Student: The target is a surface antigen from Intrasporangiaceae: MCRGLGLGSSASAVCSAVRSLFGPLSIGGYRAGDSGDHGAGKAADIMVDNFAEGDAIAAFVMAHAGELNVKYVIWKQRIWHPGGGWKAMADRGSPTQNHYDHVHVSVN

The starting binder is this antibody Fv: VH: EVQLVQSGAEVKKPGESLKISCKGSGYSFTRYFIGWVRQMPGKGLEWMGIIFPSSSRTRYSPSFQGQVTISADKSISTAYLQWSSLKASDTAMYYCARLFISRTSASPFDYWGQGTLVTVSS VL: QSVLTQPPSVSGAPGQRVTISCTGSSSINIGSIFVHWYQQLPGTAPKLLIYGDNKRPSGVPDRFSGSKSGTSASLAITGLQSEDEADYYCQSFIFSDNPLVFGGGTKLTVL

Co-folded model of the target and the binder:
């Protein structure tokens, strides 16, 4: 379901789970040379067209966080870790850097 | 309070078209999936498909892909299930249900419509 | 490929305990996915009874409980009452092209 994206097994599972419910979405995340989760294939960026869809995707990933080995989710300038609540993040200067156009999911 | 109210029973002949409805109230309609579930007489529950009304994205069970159309009109908080040409084998009870996405534990169907009985016979 | 199997029927007398099983096919690891249970009283729509394996929505009595072990989930009903006579369905979300899977259903008869 998520072949050719450069994702490790857990991040590929996030991609497959999201697409199973929401259909084909633009999903990226592997970034060669990145020192963080994107460089390790442990992050998926799920592109969205509107806030209601992003809210639903974030909630879905959070609901299945144990099944999907989720480390954290970033959406609408907030970060969420399993077992906690949403925490505000600093303004990074753009809608994309503030995660208003995609849902970021990192896995363990 | 969350309610899903479906359109009334239908008696149809093979080959006729049909569109049945599911009106949601008491919640933000566009923020939740609506699923359609078939129950043939004396049989179990079968998932047919779902729609996310905000984006109109749909997913169909493989058994129902190309057999029905699921749609929504978010301006009146209503989801639809429709057939272009009914068969006698479409005789069944049809339920709509809301998919609740819990932030911590699961995605169940938490509220169900009362059902719409569709009878297709010559 | 994914199949949830329930016994077709179970029965019990008033006051007794009954259990209803939901077993995944060999390709389904029930231990790694959530199981939900629905009650369908005669002539009515299904109602959410248990979600997330073992959680009760508001209004569902604590004599209904859910559990999982290995490849099987179970719904337990204690203090069985005549109004519990219904069909019971398990359901899971499987991350596939057919994600919303119901079990075949179990008819509970109260003797």
């Amino acid at each position: 379901m998520c072949r050719g994206l450069g994702l490790g097994s857990s991040a590929s599972a996030v991609c497959s789970a999201v697409r199973s419910l929401f259909g084909p979405l633009s999903i990226g995340g592997y970034r060669a040379g990145d020192s963080g989760d994107h460089g390790a294939g442990k992050a998926a960026d799920i592109m969205v067209d509107n806030f209601a869809e992003g809210d639903a995707i974030a909630a879905f990933v959070m609901a299945h966080a144990g099944e999907l080995n989720v480390k954290y989710v970033i959406w609408k300038q907030r970060i969420w870790h399993p077992g906690g609540g949403w925490k505000a993040m600093a303004d990074r200067g753009s809608p994309t850097q503030n995660h208003y156009d995609h849902v970021h999911v990192s896995v363990n | 309070e969350v309610q899903l109210v479906q359109s009334g029973a239908e008696v149809k002949k093979p080959g006729e078209s049909l569109k049945i409805s599911c009106k949601g109230s008491g919640y933000s309609f566009t923020r939740y999936f609506i699923g359609w579930v078939r129950q043939m007489p004396g049989k179990g529950l079968e998932w047919m498909g779902i729609i996310f009304p905000s984006s109109s994205r749909t997913r169909y069970s493989p058994s129902f892909q190309g057999q029905v159309t699921i749609s929504a009109d978010k301006s009146i908080s209503t989801a639809y299930l429709q057939w272009s040409s009914l068969k006698a084998s479409d005789t069944a009870m049809y339920y709509c249900a809301r998919l609740f996405i819990s932030r911590t534990s699961a995605s169940p169907f938490d509220y169900w419509g009362q059902g719409t009985l569709v009878t297709v016979s010559s | 490929q994914s199949v949830l199997t329930q016994p077709p029927s179970v029965s019990g007398a008033p006051g007794q305990r009954v259990t209803i099983s939901c077993t995944g096919s060999s390709s389904i690891n029930i231990g790694s996915i959530f199981v939900h249970w629905y009650q369908q009283l005669p002539g009515t729509a299904p109602k959410l009874l248990i979600y997330g394996d073992n959680k009760r929505p508001s209004g569902v009595p604590d004599r209904f409980s859910g559990s999982k072990s290995g490849t099987s989930a179970s719904l337990a009903i204690t203090g069985l009452q005549s109004e519990d006579e219904a069909d019971y369905y398990c359901q899971s979300f499987i991350f596939s092209d057919n994600p919303l899977v119901f079990g075949g259903g179990t008819k509970l008869t109260v003797l």

Where do they meet?

Tutor: On a mostly helical patch that includes target Leu21, Phe22 and Phe60 and the acidic Glu53 and Glu67. All structures and outcomes here are computed predictions, not laboratory measurements. Numbering is sequential along each chain; binder residues are marked heavy or light, and the rest are the target's.

Student: What does heavy p.Ile101Pro + heavy p.Arg103Gly + light p.Phe95Leu do?

Tutor: It ranks worse than the start, our incumbent. Heavy Pro101 gains a backbone hydrogen bond with Phe60 but leaves Ala59, and heavy Gly103 loses Met62. Light Leu95 keeps Ala17 but misses His64, Glu67 and Leu68. Lost packing probably costs the variant, though no mutation is isolated.

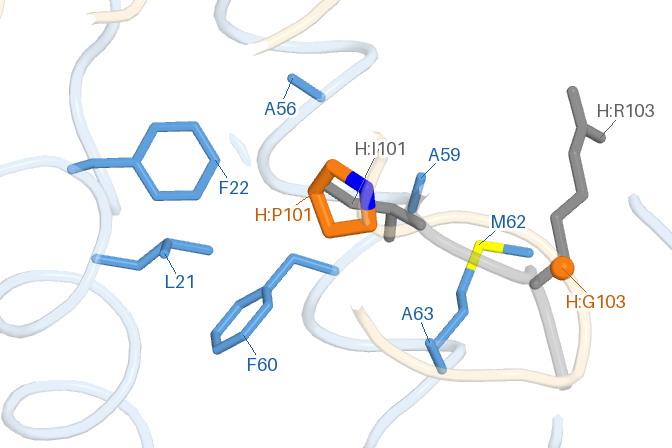
Heavy p.Ile101Pro + heavy p.Arg103Gly near Ala59, Phe60 and Met62, with old side chains gray, new ones orange and target residues blue. Throughout, dashed lines are the polar contacts of just the one model drawn; a bond that most other predictions lack is treated as absent in the text.

Student: And heavy p.Arg31Asn + heavy p.Phe33Thr + heavy p.Arg103Val?

Tutor: This also ranks worse. Heavy 31 gives up its salt bridge with Asp55, and heavy 33 loses the ring that covers Leu21 and Phe22. Heavy Val103 adds contact with Ala59, apparently too little to compensate.

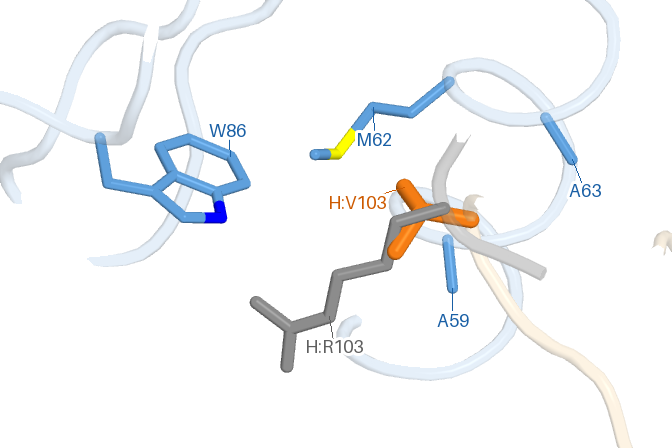
Heavy p.Arg103Val beside Ala59 and Met62.

Student: What about heavy p.Ser54Thr alone?

Tutor: It ranks about level, so the incumbent stays. A hydrogen bond to Asn50 gives way to packing against Asn50 and Ala52, seemingly an even trade.

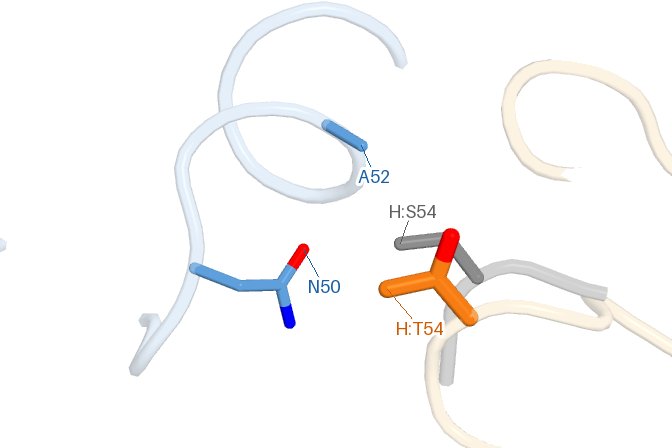
Heavy p.Ser54Thr with Asn50 and Ala52.

Student: How does heavy p.Arg31Ser + heavy p.Ser54Gly fare?

Tutor: It ranks better and becomes the incumbent. The Asp55 salt bridge and Asn50 hydrogen bond both go, while heavy Ile101 picks up Ala56. The contacts hardly explain the gain; smaller residues may let CDR-H1 and CDR-H2 settle more comfortably.

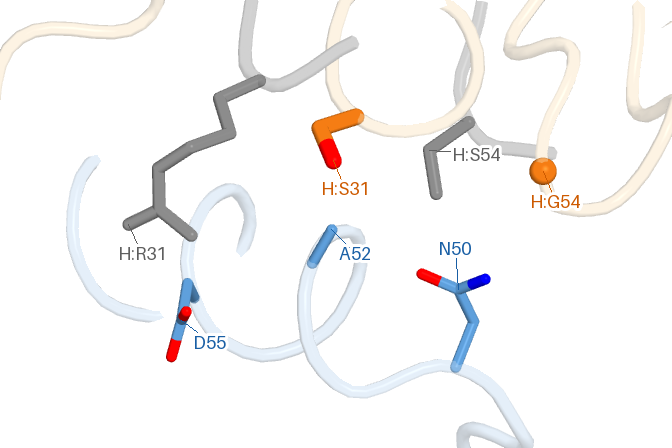
Heavy p.Arg31Ser + heavy p.Ser54Gly near Asn50, Ala52 and Asp55.

Student: What comes of heavy p.Gly54Tyr + heavy p.Ser102Leu?

Tutor: That ranks far worse. Where glycine only grazes Asn50, heavy Tyr54 lies against Asp55, Ala56 and Ala59, and the binder shifts, taking heavy Phe52 off Ala52 and Glu53. Heavy Leu102 finds no lasting partner. The bulky ring may force the move, but either mutation could contribute.

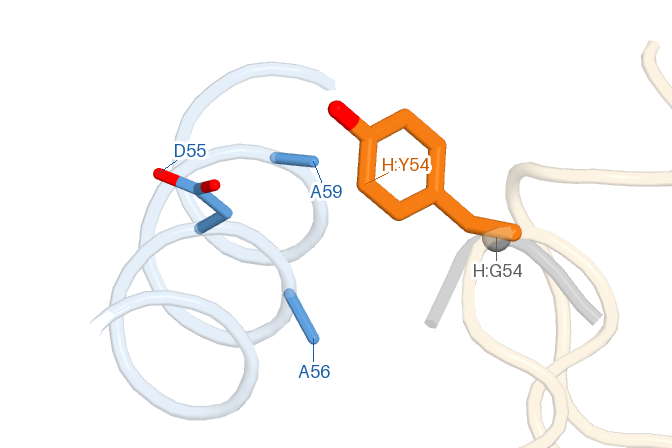
Heavy p.Gly54Tyr by Asp55, Ala56 and Ala59, with the old binder overlaid on the new pose.

Student: And heavy p.Ile101Trp + heavy p.Ser107Leu + light p.Ile33Lys?

Tutor: The variant ranks worse. Light Lys33 gains a salt bridge with Glu67, and heavy Leu107 reaches Leu21 and Phe60. However, heavy Trp101 loses the isoleucine's contacts with Phe22 and Phe60, and heavy Leu99 leaves Leu21. Extra bulk probably disturbs the hydrophobic centre.

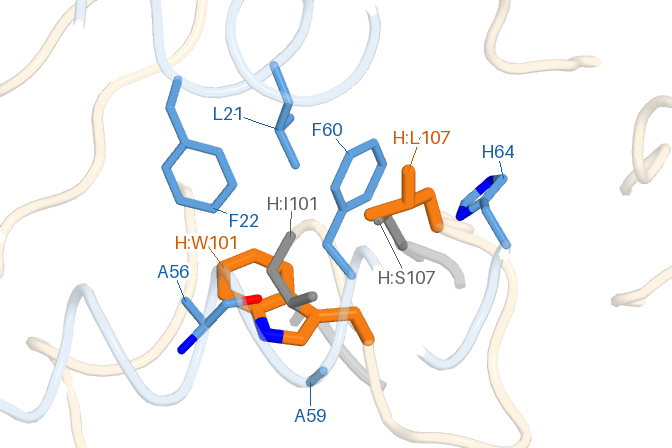
Heavy p.Ile101Trp + heavy p.Ser107Leu among Leu21, Phe22, Ala59 and Phe60.

Student: What happens with heavy p.Phe52Thr + light p.Ser96Thr?

Tutor: It ranks worse too. Threonine cannot replace the heavy Phe52 ring against Ala52 and Glu53, while light 96 just brushes Ser20 either way. The missing ring is the likelier cause.

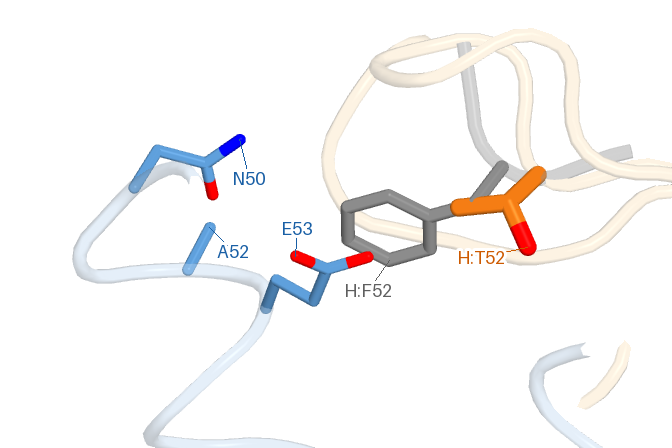
Heavy p.Phe52Thr facing Ala52 and Glu53.

Student: And heavy p.Arg103Pro by itself?

Tutor: Proline ranks better and joins the incumbent. It keeps the arginine's packing against Ala59 and Met62 and its backbone hydrogen bond with Ala63, so new contacts are not the reason. Proline restricts the backbone and may hold CDR-H3 in a shape that suits this helix.

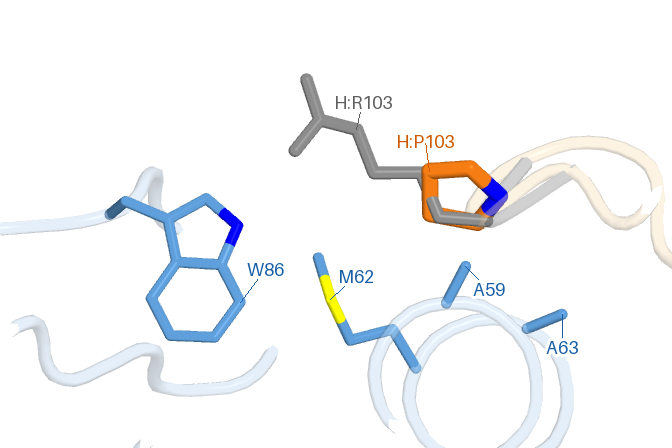
Heavy p.Arg103Pro alongside Ala59, Met62 and Ala63.

Student: How about heavy p.Thr58Leu + heavy p.Ser102Leu + light p.Phe95Trp?

Tutor: Together they rank far worse. Light Trp95 trades Glu67 for Phe60, heavy Ile101 loses Phe22, and neither leucine gains packing. That seems little for so large a drop. Heavy Leu102 has now appeared in two steep falls, which makes it suspect without isolating it.

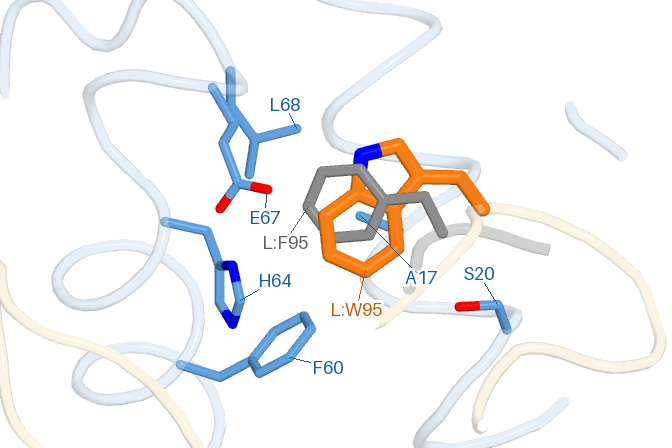
Light p.Phe95Trp amid Ala17, Phe60, His64, Glu67 and Leu68.

Student: What does heavy p.Pro103Tyr give?

Tutor: Tyrosine ranks worse. It still rests on Ala59 and Met62, but the backbone bond with Ala63 disappears. Losing proline's restraint on the loop is a plausible cause.

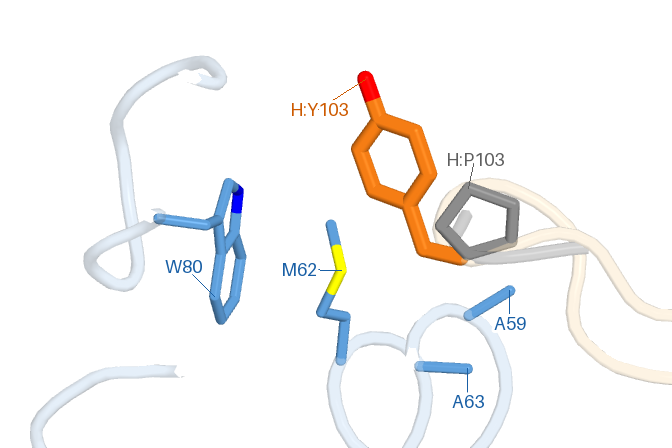
Heavy p.Pro103Tyr near Ala59, Met62 and Ala63.

Student: And heavy p.Thr104Glu + heavy p.Ser107Ala?

Tutor: The ranking hardly moves, and neither is kept. Heavy 104 stays clear of the target, and heavy 107 loses only a glancing touch on Phe60. The Ala63 backbone bond goes here too, suggesting it matters little by itself.

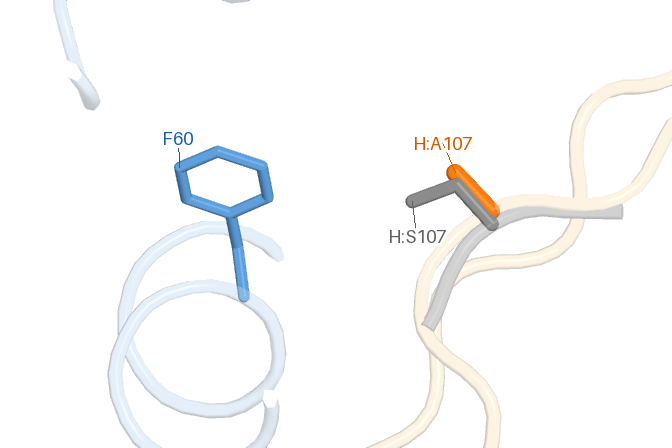
Heavy p.Ser107Ala beside Phe60.

Student: What about heavy p.Arg57Glu?

Tutor: It ranks far worse. The arginine lies against Leu25 and forms a salt bridge with Glu53. Glutamate sits by Phe22 and Gly23 instead, and heavy Ser55 loses its hydrogen bond to Glu53. Repulsion between the two acids is a likely explanation.

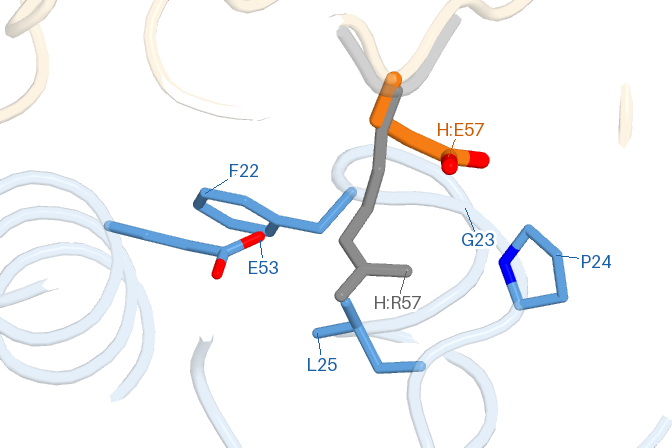
Heavy p.Arg57Glu with Phe22, Gly23, Leu25 and Glu53.

Student: And heavy p.Arg57Ser + heavy p.Thr58Ser?

Tutor: This roughly ties with the incumbent, which stays. Both links to Glu53 vanish again, but heavy Ser57 hydrogen-bonds to the Phe22 backbone; heavy Ser58 makes no stable contact. So the glutamate's penalty probably reflects its negative charge more than the missing salt bridge.

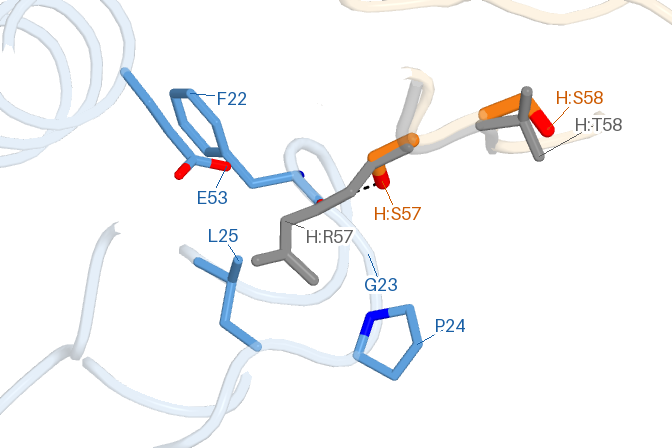
Heavy p.Arg57Ser + heavy p.Thr58Ser near Phe22, Gly23 and Glu53.

Student: How does heavy p.Ile101Val + heavy p.Pro103Glu compare?

Tutor: It ranks about the same and is not adopted. Heavy Val101 keeps Ala59 and Phe60 while swapping Phe22 for Ala56. Heavy Glu103 reproduces the proline's contacts, so, at least alongside valine, a rigid residue does not seem essential there.

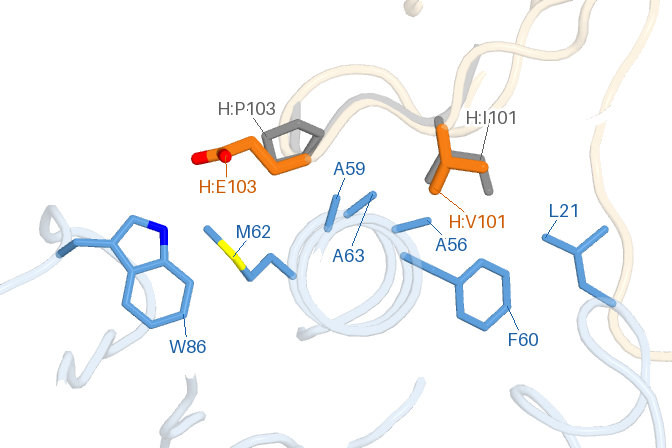
Heavy p.Ile101Val + heavy p.Pro103Glu along Ala56, Ala59, Phe60 and Met62.

Student: And heavy p.Phe100Glu + heavy p.Ile101Val + light p.Leu100Phe?

Tutor: This ranks better, and all three carry forward. Light Phe100 presses against Leu21, which the leucine only skims, though heavy Ile50 loses that contact. Heavy Val101 retains Ala59 and Phe60 but leaves Phe22, which heavy Arg57 now engages. Heavy 100 has no firm contact before or after. Covering Leu21 with a ring may help, but the credit belongs to the set.

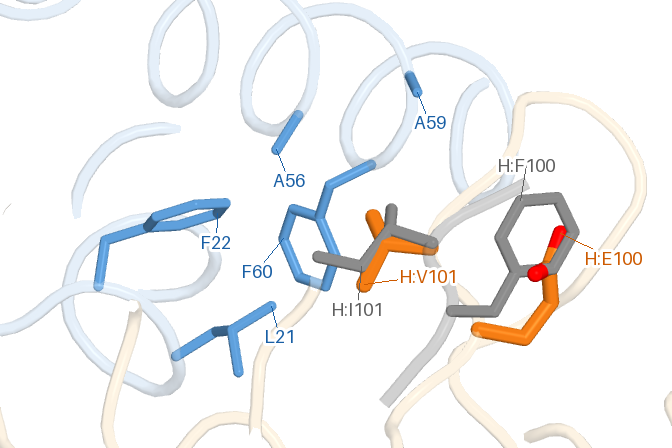
Heavy p.Phe100Glu + heavy p.Ile101Val with Leu21, Phe22, Ala59 and Phe60.

Student: What about heavy p.Ser31Thr + heavy p.Ser55Gly + heavy p.Pro103His?

Tutor: That variant ranks worse. Heavy Gly55 lacks the hydroxyl that bonds to Glu53, heavy His103 keeps Met62 but loses Ala59, and heavy Thr31 no longer brushes Ala52. Heavy Val101 also comes off Ala59 and Phe60, suggesting that CDR-H3 sits less snugly.

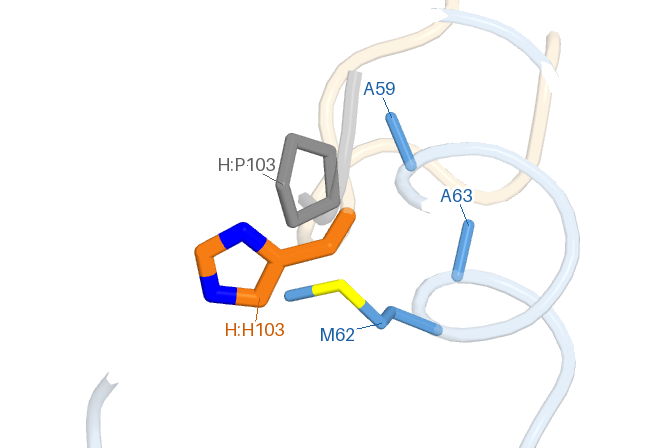
Heavy p.Pro103His next to Ala59, Met62 and Ala63.

Student: Which design is best overall?

Tutor: The incumbent, carrying heavy p.Arg31Ser + heavy p.Ser54Gly + heavy p.Phe100Glu + heavy p.Ile101Val + heavy p.Arg103Pro + light p.Leu100Phe. It ranks far better than the start, and its interface is predicted with confidence.

Its sequence is: VH: EVQLVQSGAEVKKPGESLKISCKGSGYSFTSYFIGWVRQMPGKGLEWMGIIFPGSSRTRYSPSFQGQVTISADKSISTAYLQWSSLKASDTAMYYCARLEVSPTSASPFDYWGQGTLVTVSS VL: QSVLTQPPSVSGAPGQRVTISCTGSSSINIGSIFVHWYQQLPGTAPKLLIYGDNKRPSGVPDRFSGSKSGTSASLAITGLQSEDEADYYCQSFIFSDNPFVFGGGTKLTVL

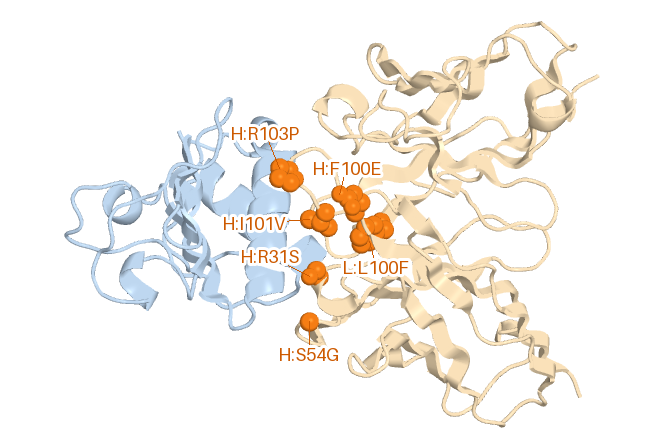
The whole final complex, with the target pale blue, the binder pale orange and side chains that differ from the start as orange spheres.

Student: So what does this target want from a binder?

Tutor: The predictions favor aromatic cover for Leu21, Phe22 and Phe60, shared among heavy Phe33, light Phe93 and light Phe100. Flanking rings complete it: heavy Phe52 on Ala52 and Glu53, and light Phe95 between Ala17, His64 and Leu68. Against the helix around Ala59, they favor isoleucine or valine at heavy 101 and proline at heavy 103. Near Asn50 and Glu53, they favor a small heavy 54, serine at heavy 55, and arginine at heavy 57, where serine also appears tolerated.

The clearest thing to avoid is an acid at heavy 57. Combined mutations also caution, less directly, against bulk at heavy 54, 101 and 102, and against replacing the phenylalanines at heavy 33, heavy 52 and light 95. Overall, the predictions appear to reward a close fit more than additional salt bridges.